The target is a Toprim domain-containing protein from a Candidatus Bathyarchaeota archaeon, and the sequence used may be just one domain of it.

Target sequence: MKINQKRKKAMDELVSLLKEIHCYVDVIIVEGARDIKALKNFGCQAEIETLAHVGLGDYELAEQIASRYNRVLILTDYDAEGICLNQKFSSIFEHKDVKIDKELRNRIRRLMTIIGVYAIESLDNIKENLNV

The site is mostly helical. It runs from A80, E81, I83 and C84 past Q87 and K88 to H95, and includes a polar stretch from K102 to R109. The binder is a 117-residue nanobody, numbered sequentially along its chain rather than by an antibody scheme.

Starting nanobody: QVQLQESGGGLVQPGGSLRLSCAASGSDDEFKVMGWYRQAPGKQRELVAAITISFRKFYADSVKGRFTISRDNAKNTVYLQMNSLKPEDTAVYYCTAPTSSEIERYWGQGTQVTVSS

All structures and binding effects described here come from computation, and none is an experimental measurement. Each candidate carries one replacement in the template, meaning the best design so far, and is compared with it.

## Candidate 1: I103H

I103H, in CDR3, is predicted to diminish binding sharply. The isoleucine lies against the target's K102, E103 and N106, whereas with histidine the nanobody has no reliable placement. These neighbours have polar tips but carbon-rich stems, which probably suit a branched aliphatic group better than a polar ring.

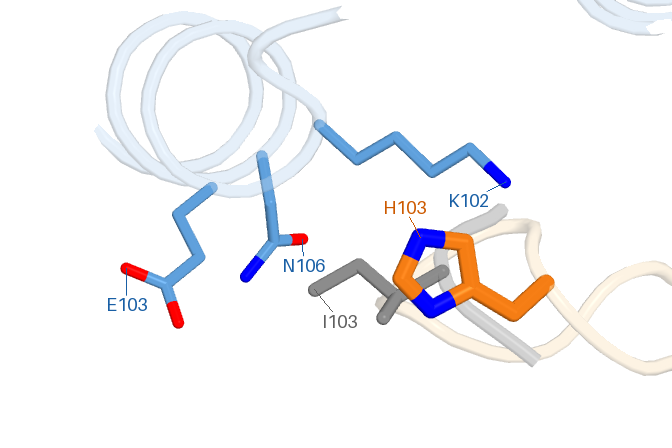
I103H beside the target's K102, E103 and N106, with the old side chain gray, the new one orange and target residues blue. These views use one predicted model apiece and draw its polar contacts as dashes; the description keeps to bonds found in a majority of the models.

## Candidate 2: I103Y

Putting tyrosine at the same position, I103Y, is also predicted to diminish binding, though less severely. Again the isoleucine's packing gives way to an uncertain pose. With both rings faring worse, aliphatic shape seems to matter here, and the starting design remains the template.

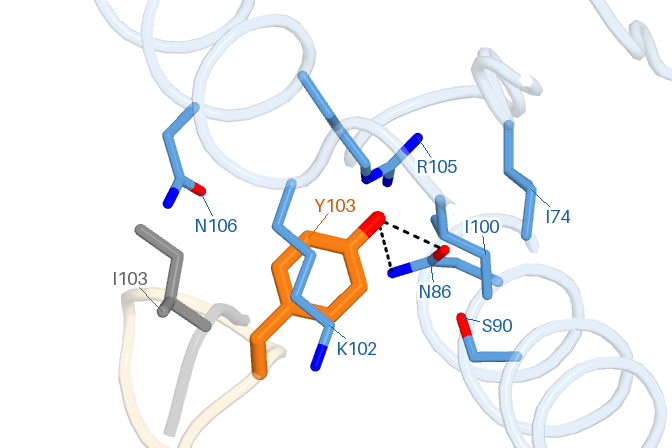
I103Y with nearby target residues, including N86, K102, R105 and N106.

## Candidate 3: R105H

R105H, further along the nanobody's CDR3, is predicted to boost binding substantially. Like the arginine, the histidine packs against the target's Q87 and hydrogen bonds to it. Nearby, the binder's L47 gains contact with Q87, and its P98 shifts from Q87 to I83.

A neutral glutamine needs no charged partner, so a shorter, less flexible side chain may supply the bond at lower cost and let its neighbours settle. Such modest contact changes do not fully explain so large an effect. R105H is carried into the template.

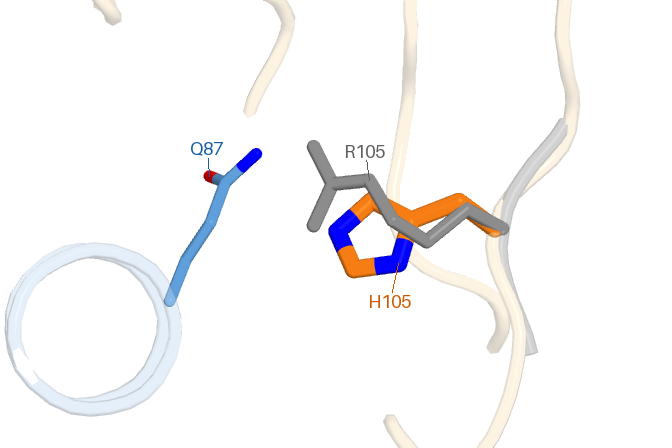
The binder's R105H replacement next to the target's Q87.

## Candidate 4: V33F

In CDR1, V33F is predicted to diminish binding greatly. The valine sits on the target's A80, I83 and C84, a small hydrophobic patch, and the phenylalanine variant cannot be placed with confidence. The ring has suitable chemistry but is probably too large for the space.

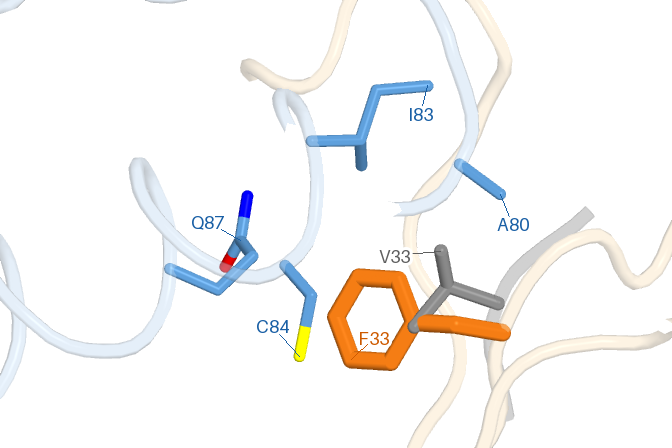
V33F among the target's A80, I83, C84 and Q87.

## Candidate 5: E102T

The CDR3 replacement E102T is predicted to diminish binding markedly. The glutamate packs on the target's I83, hydrogen bonds to N86 and forms a salt bridge with the target's R105. Threonine leaves the binding mode unresolved, plausibly because it has neither the reach nor the negative charge to keep those interactions.

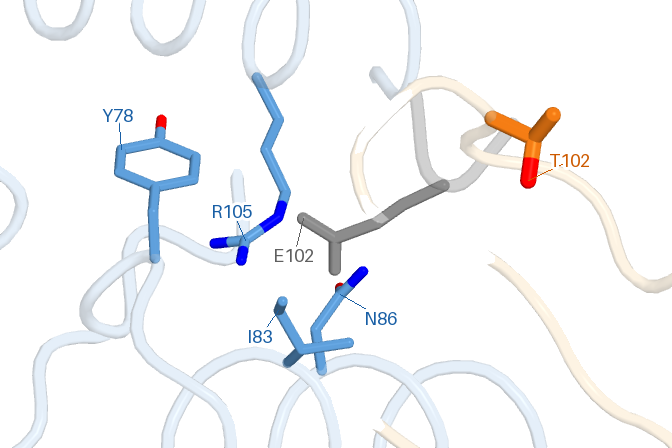
E102T laid onto the template's pose, with the target's Y78, I83, N86 and R105.

## Candidate 6: F58V

F58V, in CDR2, is predicted to leave binding essentially unchanged. The phenylalanine rests on the target's C84 and L85. Valine keeps C84 and trades L85 for K88, while the backbone of the binder's Y59 gains a hydrogen bond to K88. A smaller hydrophobic group apparently serves about as well, but with no clear gain the template keeps F58.

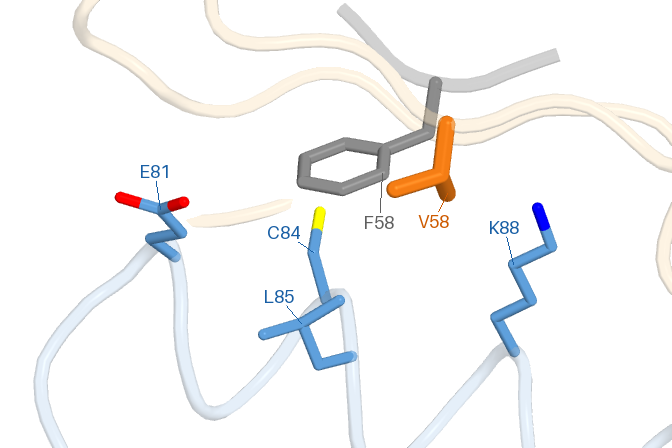
F58V near the target's E81, C84, L85 and K88.

## Candidate 7: S101G

Binding is predicted to diminish with S101G, in CDR3. Serine and glycine both only graze the target's N106 and R109, and the variant even adds a backbone hydrogen bond from the binder's Y59 to K88. The contacts therefore do not explain the loss. Glycine may loosen the loop just ahead of the binder's E102 and I103.

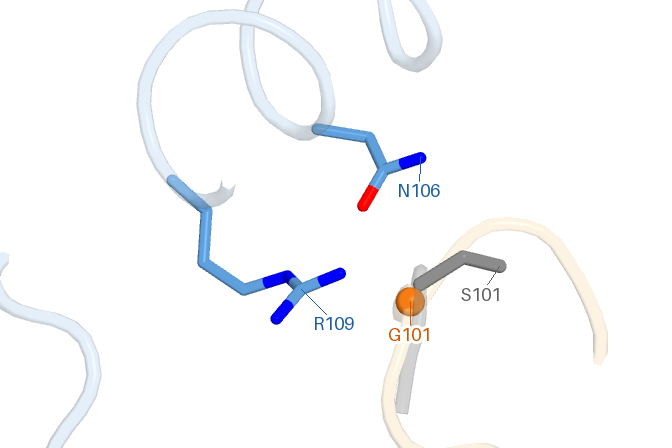
S101G opposite the target's N106 and R109.

## Candidate 8: T52K

For T52K, in CDR2, the prediction is greatly diminished binding. The threonine fits against the target's A80 and C84, but lysine yields no convincing complex. Although the acidic E81 is close by, a long, charged side chain is probably hard to accommodate against these small, uncharged residues.

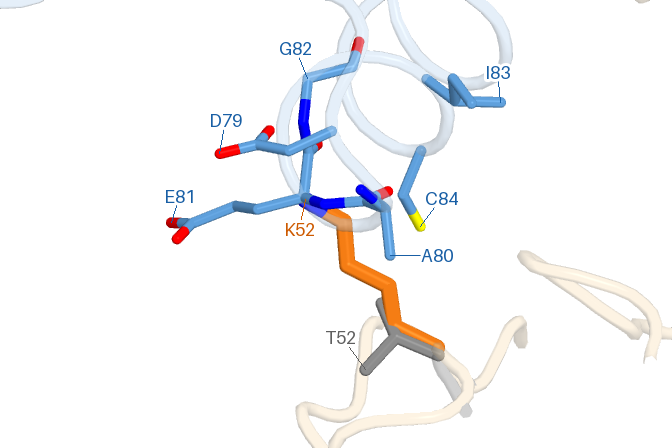
T52K superposed on the template's pose, with target residues D79 through C84.

## Candidate 9: A50Y

A50Y, also in CDR2, is predicted to diminish binding. The alanine scarcely reaches the target's C84 and Q87, while tyrosine packs on both. However, the binder's L47 loses Q87, and P98 moves from I83 back to Q87, reversing the shifts that came with R105H. Filling this gap seems to disturb a better arrangement around it.

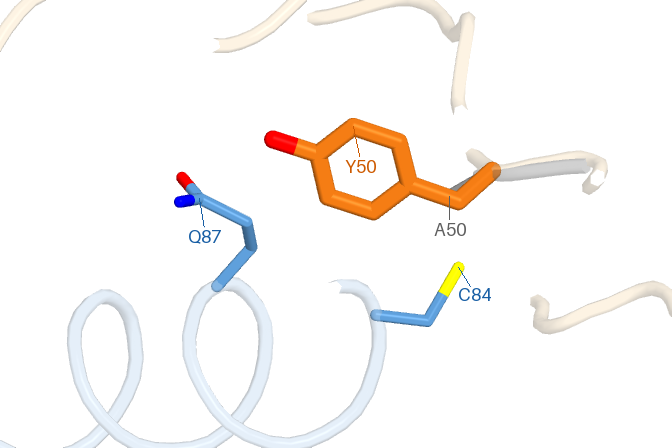
A50Y facing the target's C84 and Q87.

## Candidate 10: R56S

The CDR2 replacement R56S is predicted to boost binding. The arginine's salt bridge with the target's E81 becomes a serine hydrogen bond, and the binder's T52 now hydrogen bonds to E81 too. Some packing is lost, with L47 leaving the target's K88 and F58 leaving C84 and L85.

The likely explanation is that a short side chain lets the loop settle around the carboxylate, where hydroxyls can outdo a flexible, exposed ion pair. R56S joins R105H in the template.

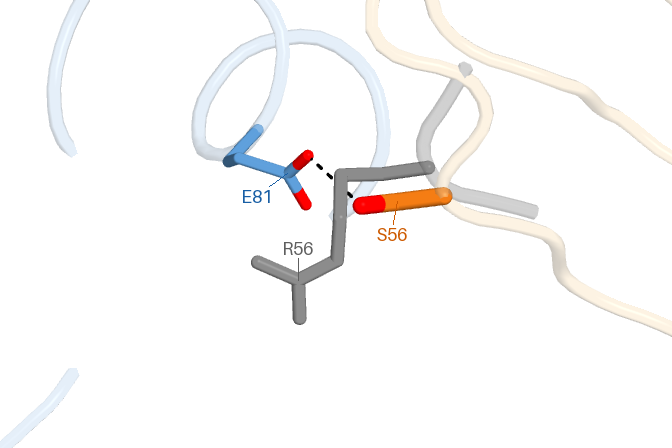
R56S alongside the target's E81.

## Candidate 11: V33A

Trimming the CDR1 valine, V33A, is predicted to diminish binding. Valine packs on the target's I83 and C84 in this template, whereas alanine merely brushes them and Q87. The binder's L47 and F58 regain the packing they had lost, but T52 gives up its hydrogen bond to E81. Alanine probably leaves the hydrophobic patch underfilled.

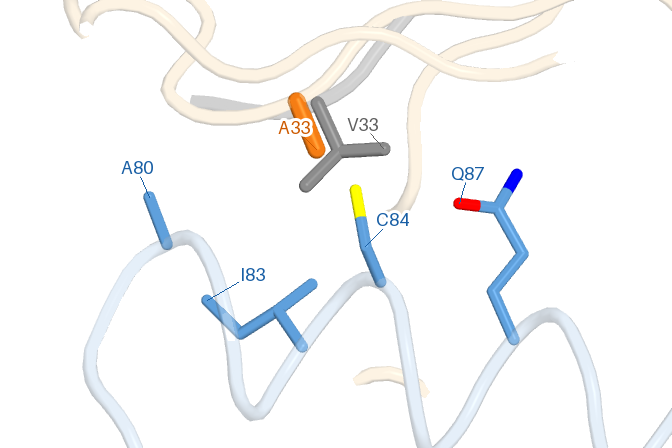
V33A with the target's A80, I83, C84 and Q87.

## Candidate 12: F58K

F58K is predicted to diminish binding steeply. The phenylalanine now lies against the target's K88, and with lysine in its place the pose becomes unreliable. Valine was tolerated in the earlier template, so loss of the ring is a less likely cause than a positive charge placed beside another lysine.

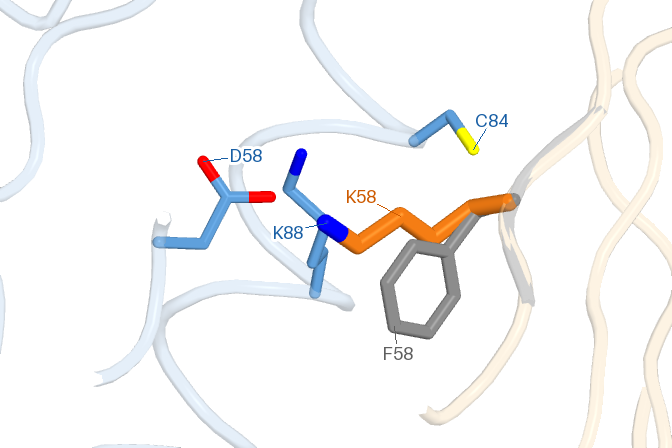
F58K laid onto the template's pose, near the target's D58, C84 and K88.

## Candidate 13: V33W

With V33W, binding is predicted to diminish drastically. The valine's fit against the target's I83 and C84 is replaced by no well-defined arrangement. As with phenylalanine, the bulk of the ring system probably keeps the nanobody from seating on the helix.

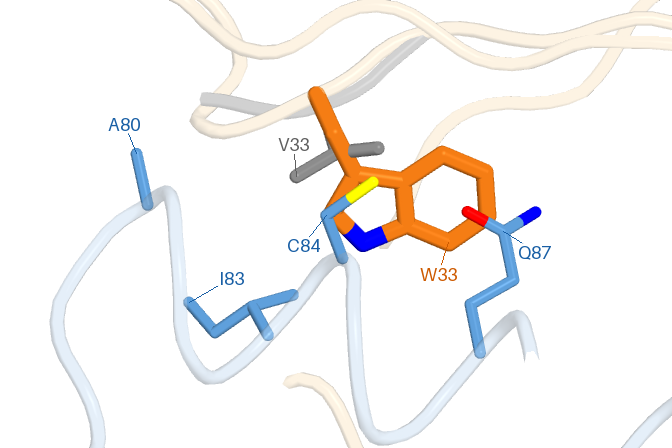
V33W superposed on the template's pose, with the target's A80, I83, C84 and Q87.

## Candidate 14: T52N

T52N is predicted to diminish binding by a wide margin. The threonine now packs on the target's A80, E81 and C84 and hydrogen bonds to E81, while the asparagine variant finds no dependable pose. An amide can also donate a hydrogen bond, but its geometry differs and it lacks threonine's methyl group. Polarity alone appears insufficient.

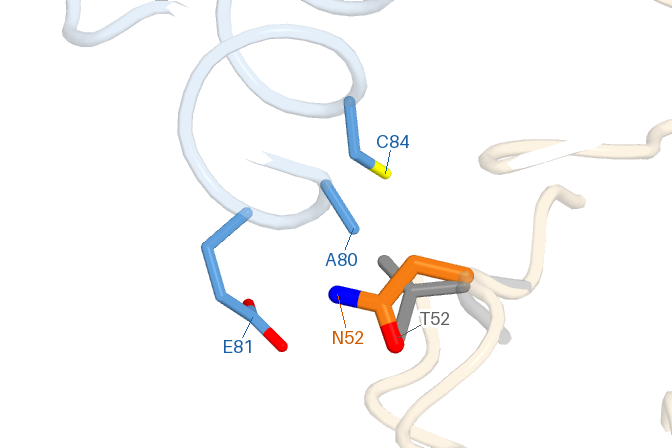
T52N placed on the template's pose, beside the target's A80, E81 and C84.

## Candidate 15: V33R

V33R is predicted to diminish binding severely. Where valine covers the target's I83 and C84, arginine leaves the nanobody's position in doubt. It presumably combines the excess size of the aromatic replacements with the cost of burying a charge on a nonpolar surface.

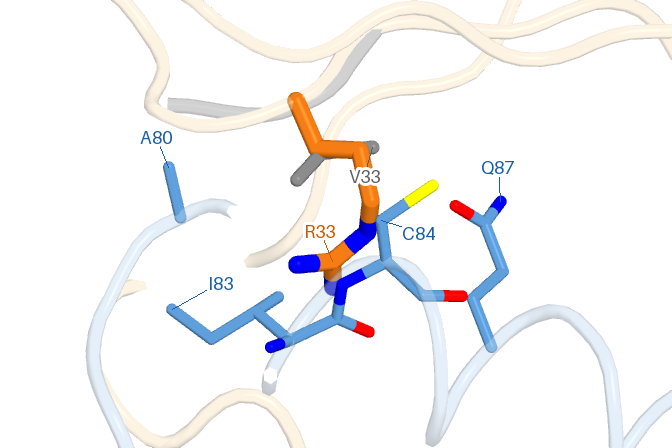
V33R laid onto the template's pose, among the target's A80, I83, C84 and Q87.

## Candidate 16: T52L

T52L is predicted to diminish binding. Leucine preserves the packing on the target's A80, E81 and C84, and the binder's L47 regains K88. Leucine has no hydroxyl to offer E81, however, and S56 loses its hydrogen bond to that residue as well. Since it fares less badly than lysine or asparagine, nonpolar packing probably holds the pose while the hydroxyl improves on it.

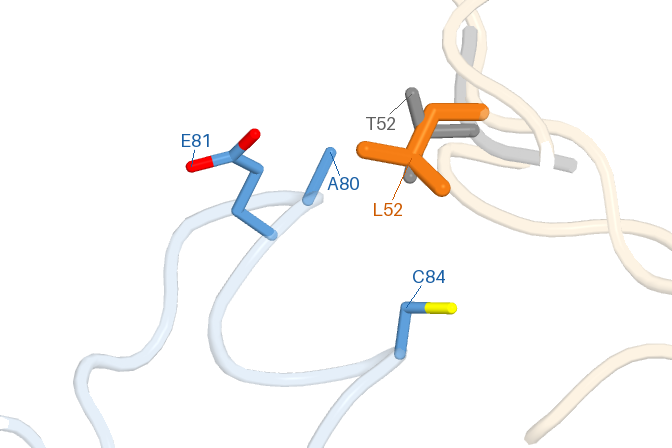
T52L against the target's A80, E81 and C84.

## The resulting design

The best design overall is candidate 10, which carries R56S and R105H. It has a confidently modelled interface and is predicted to bind far better than the starting nanobody.

Final nanobody: QVQLQESGGGLVQPGGSLRLSCAASGSDDEFKVMGWYRQAPGKQRELVAAITISFSKFYADSVKGRFTISRDNAKNTVYLQMNSLKPEDTAVYYCTAPTSSEIEHYWGQGTQVTVSS

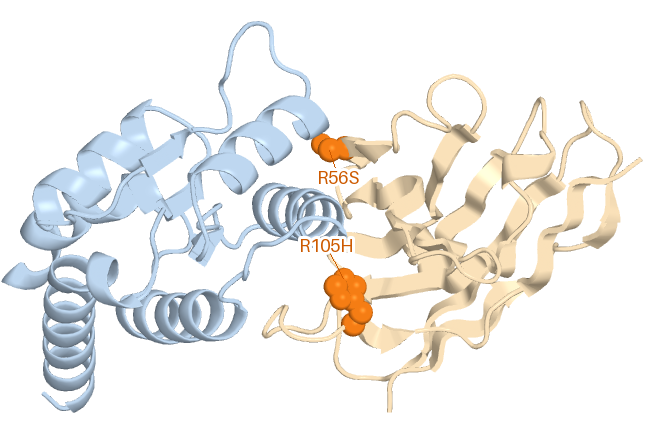
The whole final complex, with the target pale blue, the binder pale orange and the side chains that differ from the start as orange spheres.

## What the target asks of a binder

The predictions favor a close fit over the target's A80, I83 and C84. Binder position 33 does best with valine, as alanine seems too small and phenylalanine, tryptophan and arginine too large. At position 52, threonine both packs on this patch and reaches the target's E81, which takes hydrogen bonds from the binder's T52, S54 and S56. Serine is favored over arginine at 56.

In CDR3, the predictions favor glutamate at 102 for the target's N86 and R105, isoleucine at 103 against its K102, E103 and N106, and histidine at 105 for its Q87. Position 58, beside the target's K88, appears to need a hydrophobic side chain, though not necessarily a ring. The framework also contributes, with the binder's Q44, R45, L47 and D61 meeting the target's H95, E94, S91 and Y59, but those positions remain untested.

The predictions argue against bulk at binder positions 33 and 50, rings at 103, positive charge at 33, 52 and 58, glycine at 101, and giving up either the hydroxyl at 52 or the carboxylate at 102.